# Substitutions in a minibinder directed at a Streptomyces HEAT repeat protein

Target, a HEAT repeat protein from Streptomyces (possibly a single domain of it): MRQAVALLRGRLAVEEHPVVLACVIRGPALQAAFADYAREIMRHAGHPHPEVRAAVAYAAEGATDPKDRELLQALITLARDPYTEVRQNAVATLAHLADWPPAVRTALRRALHDPDPTVVHDAACALGHRDPERPLPFRAEQILVRHFLAQSREGRYHSDAYRVIERWPVEHYWDVRDSLPE

Starting minibinder, 67 residues: MDEDDEANARAFLLLELMQHAIKKGETNAATFSPIDIAVIPLLRNDGVSPFLKASLRYLARRLRRRR

The site lay near the target's C-terminus, mostly on helices. It presented aromatic and aliphatic side chains, including Phe148, Tyr157, Tyr162, Val170 and Trp174, alongside the charged Arg153, Arg177 and Asp178. The binder faced it with helices 1 and 3.

Every effect reported here was computed from a predicted structure of the interface; neither structures nor outcomes were measured. Each variant was built on, and compared with, the current lead, initially the starting design.

## Lys23Arg

Binder Lys23, in helix 1, hydrogen-bonded to the target backbone at Leu180 and Glu182. Arginine here was predicted to boost binding, and the variant became the current lead. Arg23 kept the Leu180 bond and packed against Glu182. Its broad guanidinium group may have suited this loop well enough to offset the nearby positive charge of target Arg177.

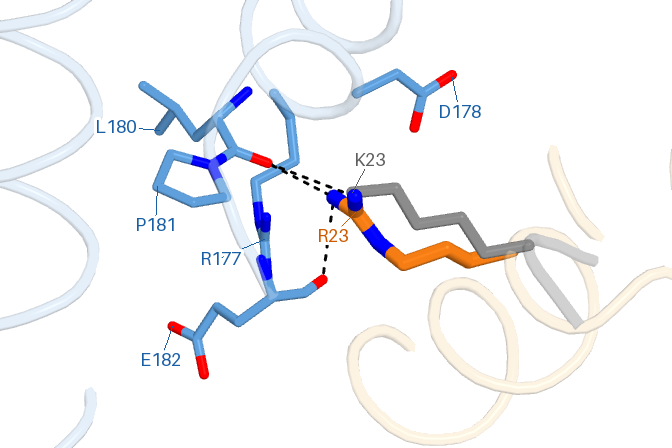
Lys23Arg near target Arg177, Leu180 and Glu182, with the old side chain gray, the new one orange and target residues blue. These views use one predicted model apiece and draw its polar contacts as dashes; the text follows the consensus of the predictions, so the two can differ.

## Leu15Trp, Gln19Asp, Ala54Trp and Tyr58Val

Binder Leu15, Gln19 and Tyr58 all lay against target Trp174. Gln19 also hydrogen-bonded to Asp178, Tyr58 reached Val170 and Glu171, and Ala54 touched Val170. Predicted binding fell sharply, and no reliable complex emerged. Crowding by two tryptophans, repulsion from Asp178 or loss of the tyrosine ring could each have contributed.

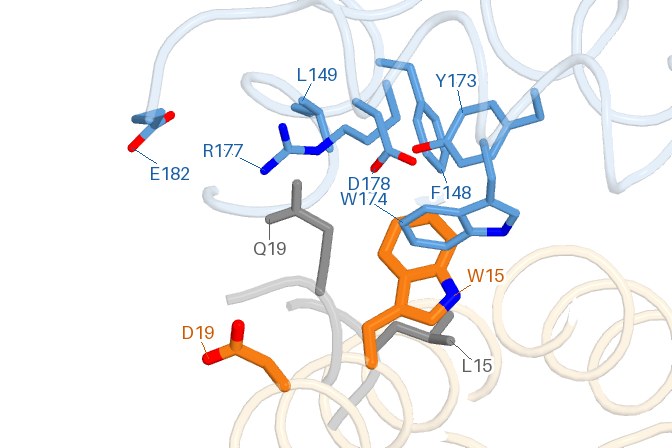
Gln19Asp and Leu15Trp, overlaid on the lead's pose, near target Trp174, Arg177 and Asp178.

## Leu15Gly

This variant removed the helix 1 leucine side chain that rested on target Trp174. Predicted binding was greatly reduced. Gly15 only grazed the indole ring, and binder Ala54 lost contact with Val170. Glycine offers no side chain for packing and tends to destabilize helices, either of which may have mattered.

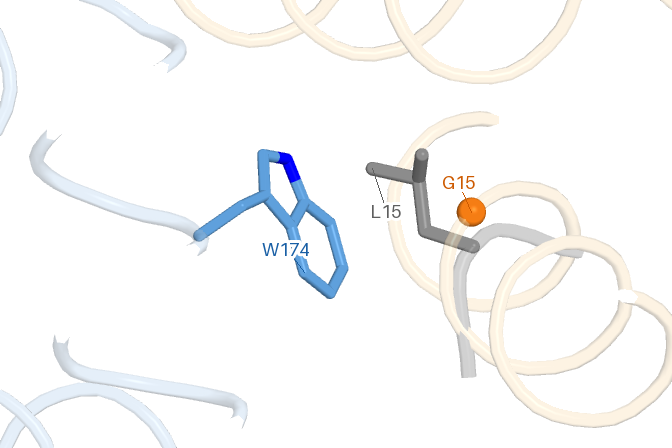
Leu15Gly beside target Trp174.

## Phe51Lys

Binder Phe51, in helix 3, nestled among target Phe148, Tyr162, Ile165, Glu166 and Tyr173. Lysine was predicted to diminish binding severely, leaving the binder's placement uncertain. A flexible, charged chain was probably a poor replacement for a ring in this largely hydrophobic pocket.

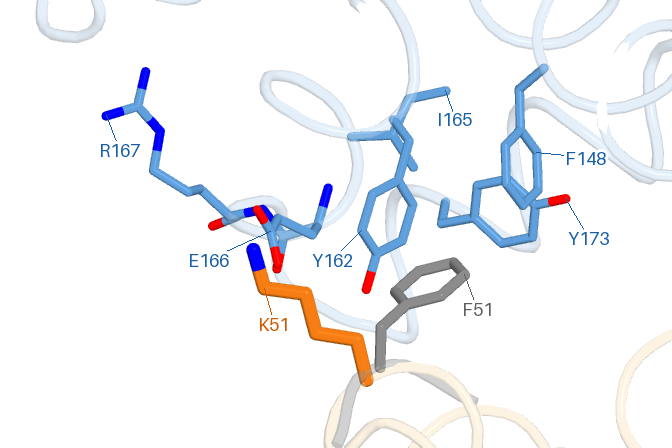
Phe51Lys, overlaid on the lead's pose, among target Phe148, Tyr162, Ile165 and Tyr173.

## Leu59Ile

Leu59, in binder helix 3, packed against target Trp174. Exchanging it for its isomer greatly reduced predicted binding. Ile59 still met Trp174, and binder Arg23 gained a hydrogen bond to the Arg177 backbone, so the contacts did not explain the loss. Isoleucine's branching next to the backbone may have fitted the helix less well.

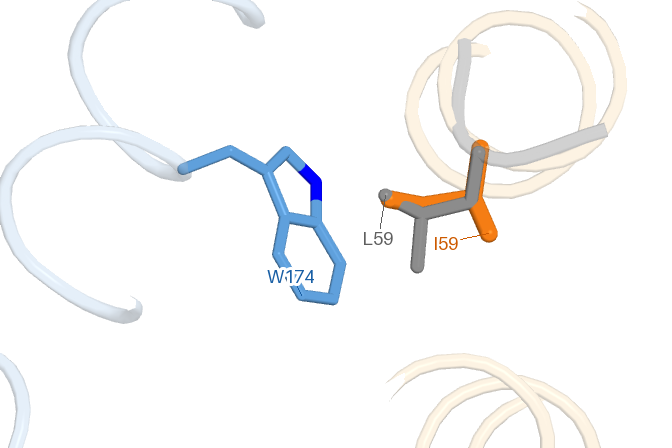
Leu59Ile beside target Trp174.

## Leu15Glu, Phe51His, Tyr58His and Arg62Val

Binder Leu15 and Tyr58 contacted target Trp174, Phe51 occupied the pocket at Phe148, and Arg62 formed a salt bridge with Asp178. The combination was predicted to diminish binding strongly, with no dependable binding mode. It made three packing residues more polar and removed an ion pair, plausible costs that could not be separated.

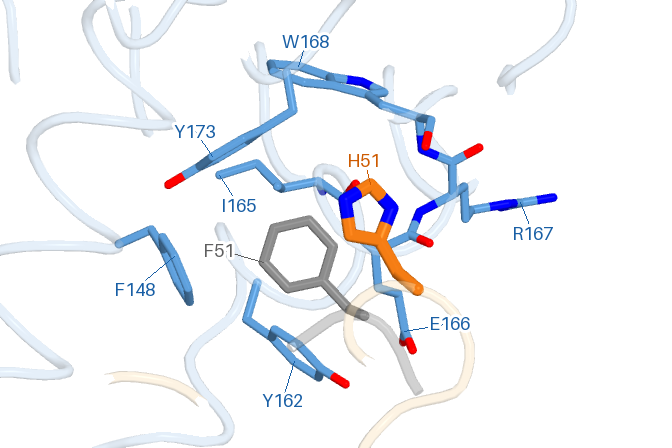
Phe51His among target Phe148, Tyr162, Ile165 and Tyr173.

## Glu3Pro, Phe32Tyr, Pro41Ala and Tyr58Glu

Of these binder residues, only Tyr58 had steady target contacts, with Val170, Glu171 and Trp174. Predicted binding was much reduced, and the complex was poorly defined. Replacing the ring with an acid near Glu171 was a likely cause, although the other substitutions could have disturbed the binder's fold.

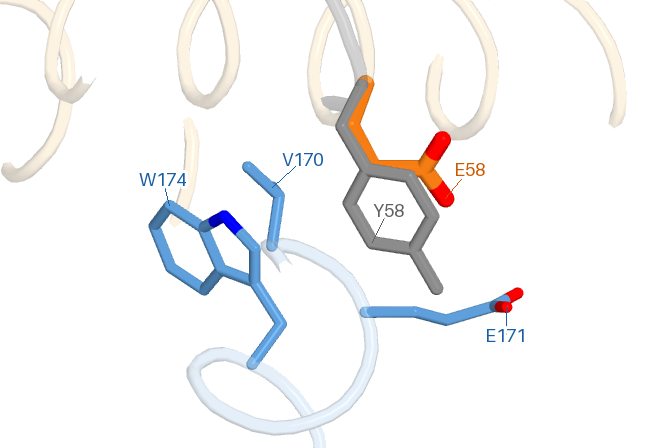
Tyr58Glu near target Val170, Glu171 and Trp174.

## Arg62His

Arg62, in binder helix 3, paired with target Asp178. With histidine, predicted binding dropped steeply. His62 made no persistent target contact, presumably because it was too short and too seldom charged to sustain the salt bridge.

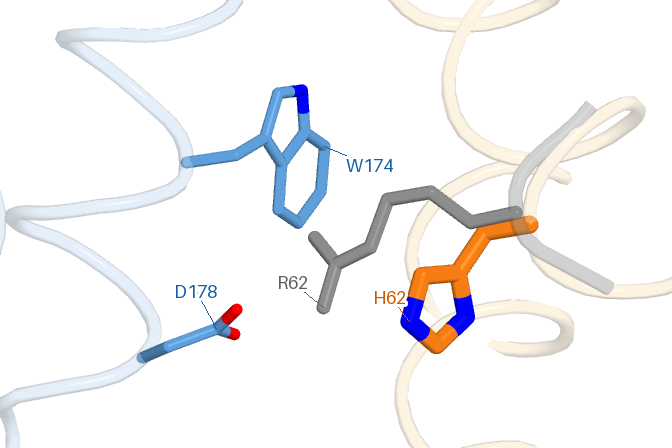
Arg62His near target Trp174 and Asp178.

## Leu59Glu

Glutamate replaced the binder leucine that lay on target Trp174. A large reduction in binding was predicted, and the binder could not be placed reliably. A carboxylate would be costly to bury against the indole, though the isoleucine result suggested that shape mattered here as well as polarity.

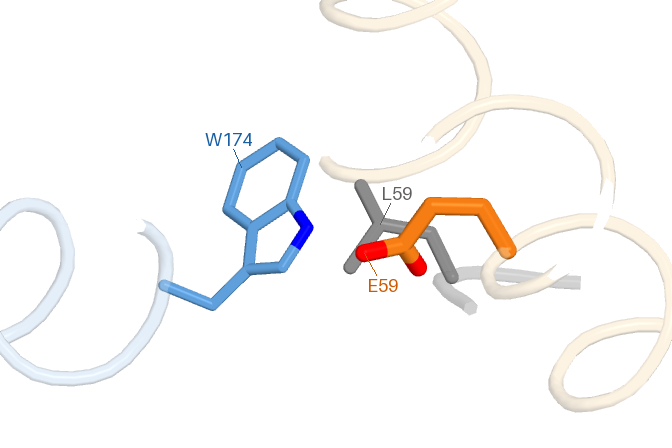
Leu59Glu beside target Trp174.

## Asn8Ser, Phe12Tyr, Ala54Val and Leu59Tyr

Binder Asn8 touched target Tyr157, while Phe12 packed against Leu149, Ser152, Arg153 and Tyr157. Ala54 and Leu59 met Val170 and Trp174, respectively. Predicted binding was heavily reduced, without a trustworthy pose. Three packing residues grew larger and may have crowded the interface, but no single cause was isolated.

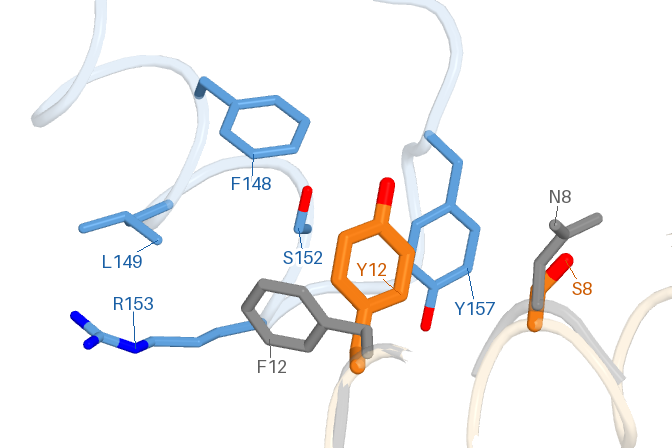
Phe12Tyr and Asn8Ser, overlaid on the lead's pose, near target Leu149, Ser152, Arg153 and Tyr157.

## Glu16Leu

Glu16, in binder helix 1, formed salt bridges with target Arg153 and Arg177. Leucine was predicted to diminish binding greatly, and the docking arrangement became uncertain. A neutral side chain probably left both arginines without their counter-charge.

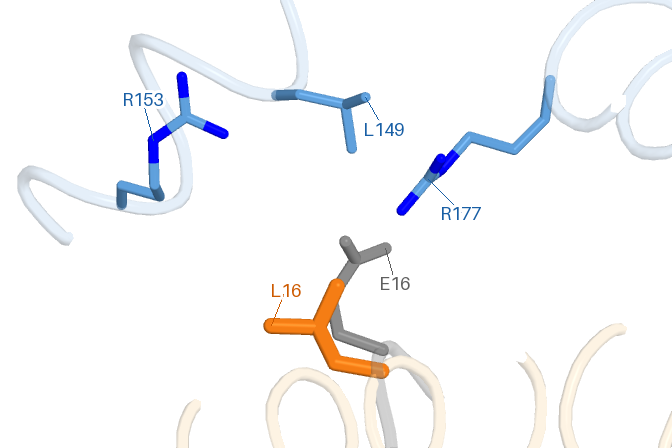
Glu16Leu near target Leu149, Arg153 and Arg177.

## Leu52Phe

Leu52, next to Phe51 in binder helix 3, had no steady target contact. Predicted binding was improved by phenylalanine, and this variant, which retained Arg23, became the current lead. Phe52 packed against target Phe148 and Tyr157. The larger ring apparently reached aromatic surface that leucine had left unused.

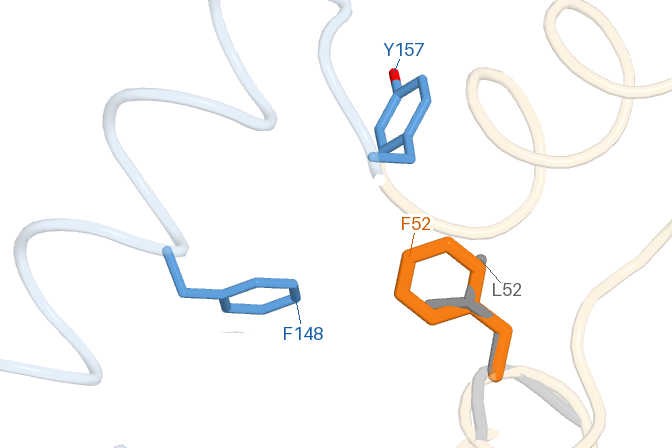
Leu52Phe near target Phe148 and Tyr157.

## Ala54Ser

Binder Ala54 sat against target Val170. Serine left predicted binding essentially unchanged and was not carried forward. Ser54 kept the contact, suggesting that a small side chain sufficed with or without a hydroxyl.

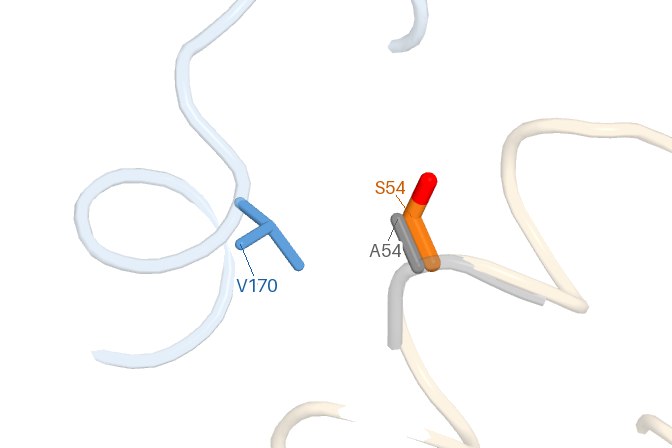
Ala54Ser beside target Val170.

## Asp5Val, Ala9Thr, Leu15Ala and Lys24Arg

In binder helix 1, Asp5 brushed target Tyr157 and His158, Ala9 packed against Tyr157, Leu15 lay on Trp174, and Lys24 had no lasting contact. Together the substitutions were predicted to boost binding, and all four passed into the current lead.

Val5 lightly touched Gly155 and Tyr157, Thr9 grazed Gly155, and Arg24 remained without a steady partner. Ala15 still packed on Trp174, while binder Phe12 traded its Tyr157 contact for Phe148. Helix 1 may have settled differently, but no one substitution could be credited. In this context position 15 did not need leucine's bulk, which suggested that glycine had lacked a minimal side chain or helical stability.

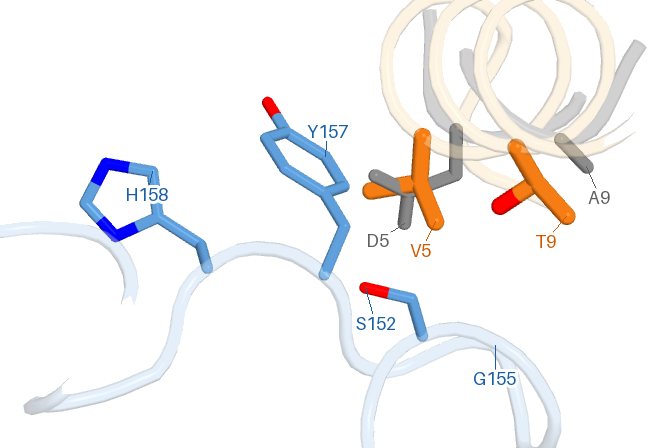
Asp5Val and Ala9Thr near target Gly155, Tyr157 and His158.

## Glu16Tyr

Tyrosine replaced the binder glutamate that bridged target Arg153 and Arg177. Predicted binding was sharply reduced, and no convincing complex was obtained. Aromatic rings can stack with arginine, but this result, like that for leucine, pointed to a need for negative charge.

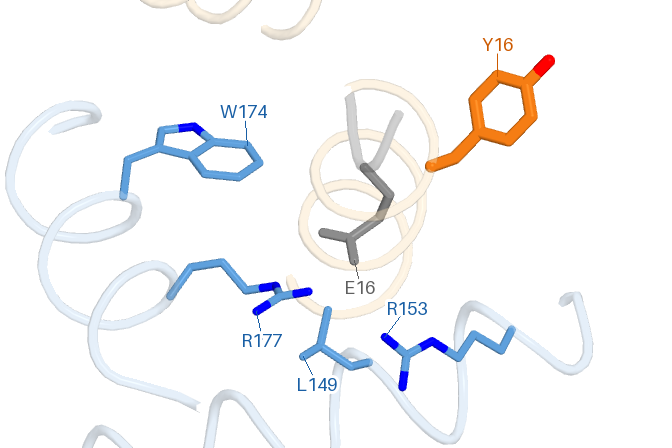
Glu16Tyr, overlaid on the lead's pose, near target Arg153 and Arg177.

## Arg44Ala

Arg44, in binder helix 2, made no consistent contact with the target. With alanine, predicted binding stayed about the same, and the current lead was retained. Ala44 likewise had no partner, as expected for a position outside the interface.

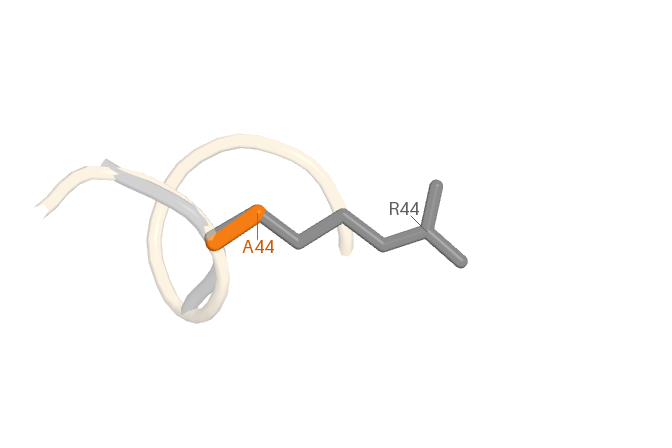
Arg44Ala, with no target residue close enough to be drawn.

## Final design and target preferences

The best design carried Asp5Val, Ala9Thr, Leu15Ala, Lys23Arg, Lys24Arg and Leu52Phe. Its predicted binding was greatly improved over the start, and its interface was modelled with confidence.

Final sequence: MDEDVEANTRAFLLAELMQHAIRRGETNAATFSPIDIAVIPLLRNDGVSPFFKASLRYLARRLRRRR

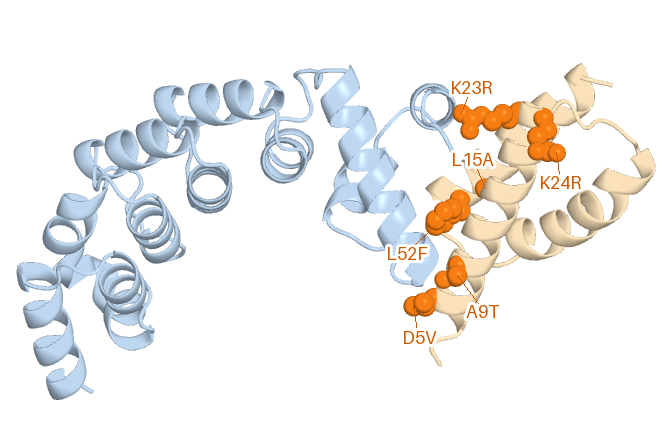
The final complex, with the target pale blue, the binder pale orange and side chains that differ from the start as orange spheres.

The predictions favored aromatic binder residues around target Phe148: Phe51 in the pocket, Phe52 reaching to Tyr157, and Phe12 alongside. Target Trp174 was covered by binder Ala15, Gln19, Ser55, Tyr58 and Leu59, with Ser55 adding a hydrogen bond. Leucine was preferred at 59, and either alanine or serine suited position 54 against Val170. Phe12, Gln19 and Tyr58 were changed only in combinations, and Ser55 never, so their individual importance remained uncertain.

Among polar contacts, the predictions favored an acid at binder position 16 for target Arg153 and Arg177, a long basic side chain at 62 for Asp178, and arginine at 23 for the backbone around Leu180. They argued against removing these salt bridges, placing charges at 51 or 59, using glycine at 15, or assuming that even isoleucine could stand in for Leu59.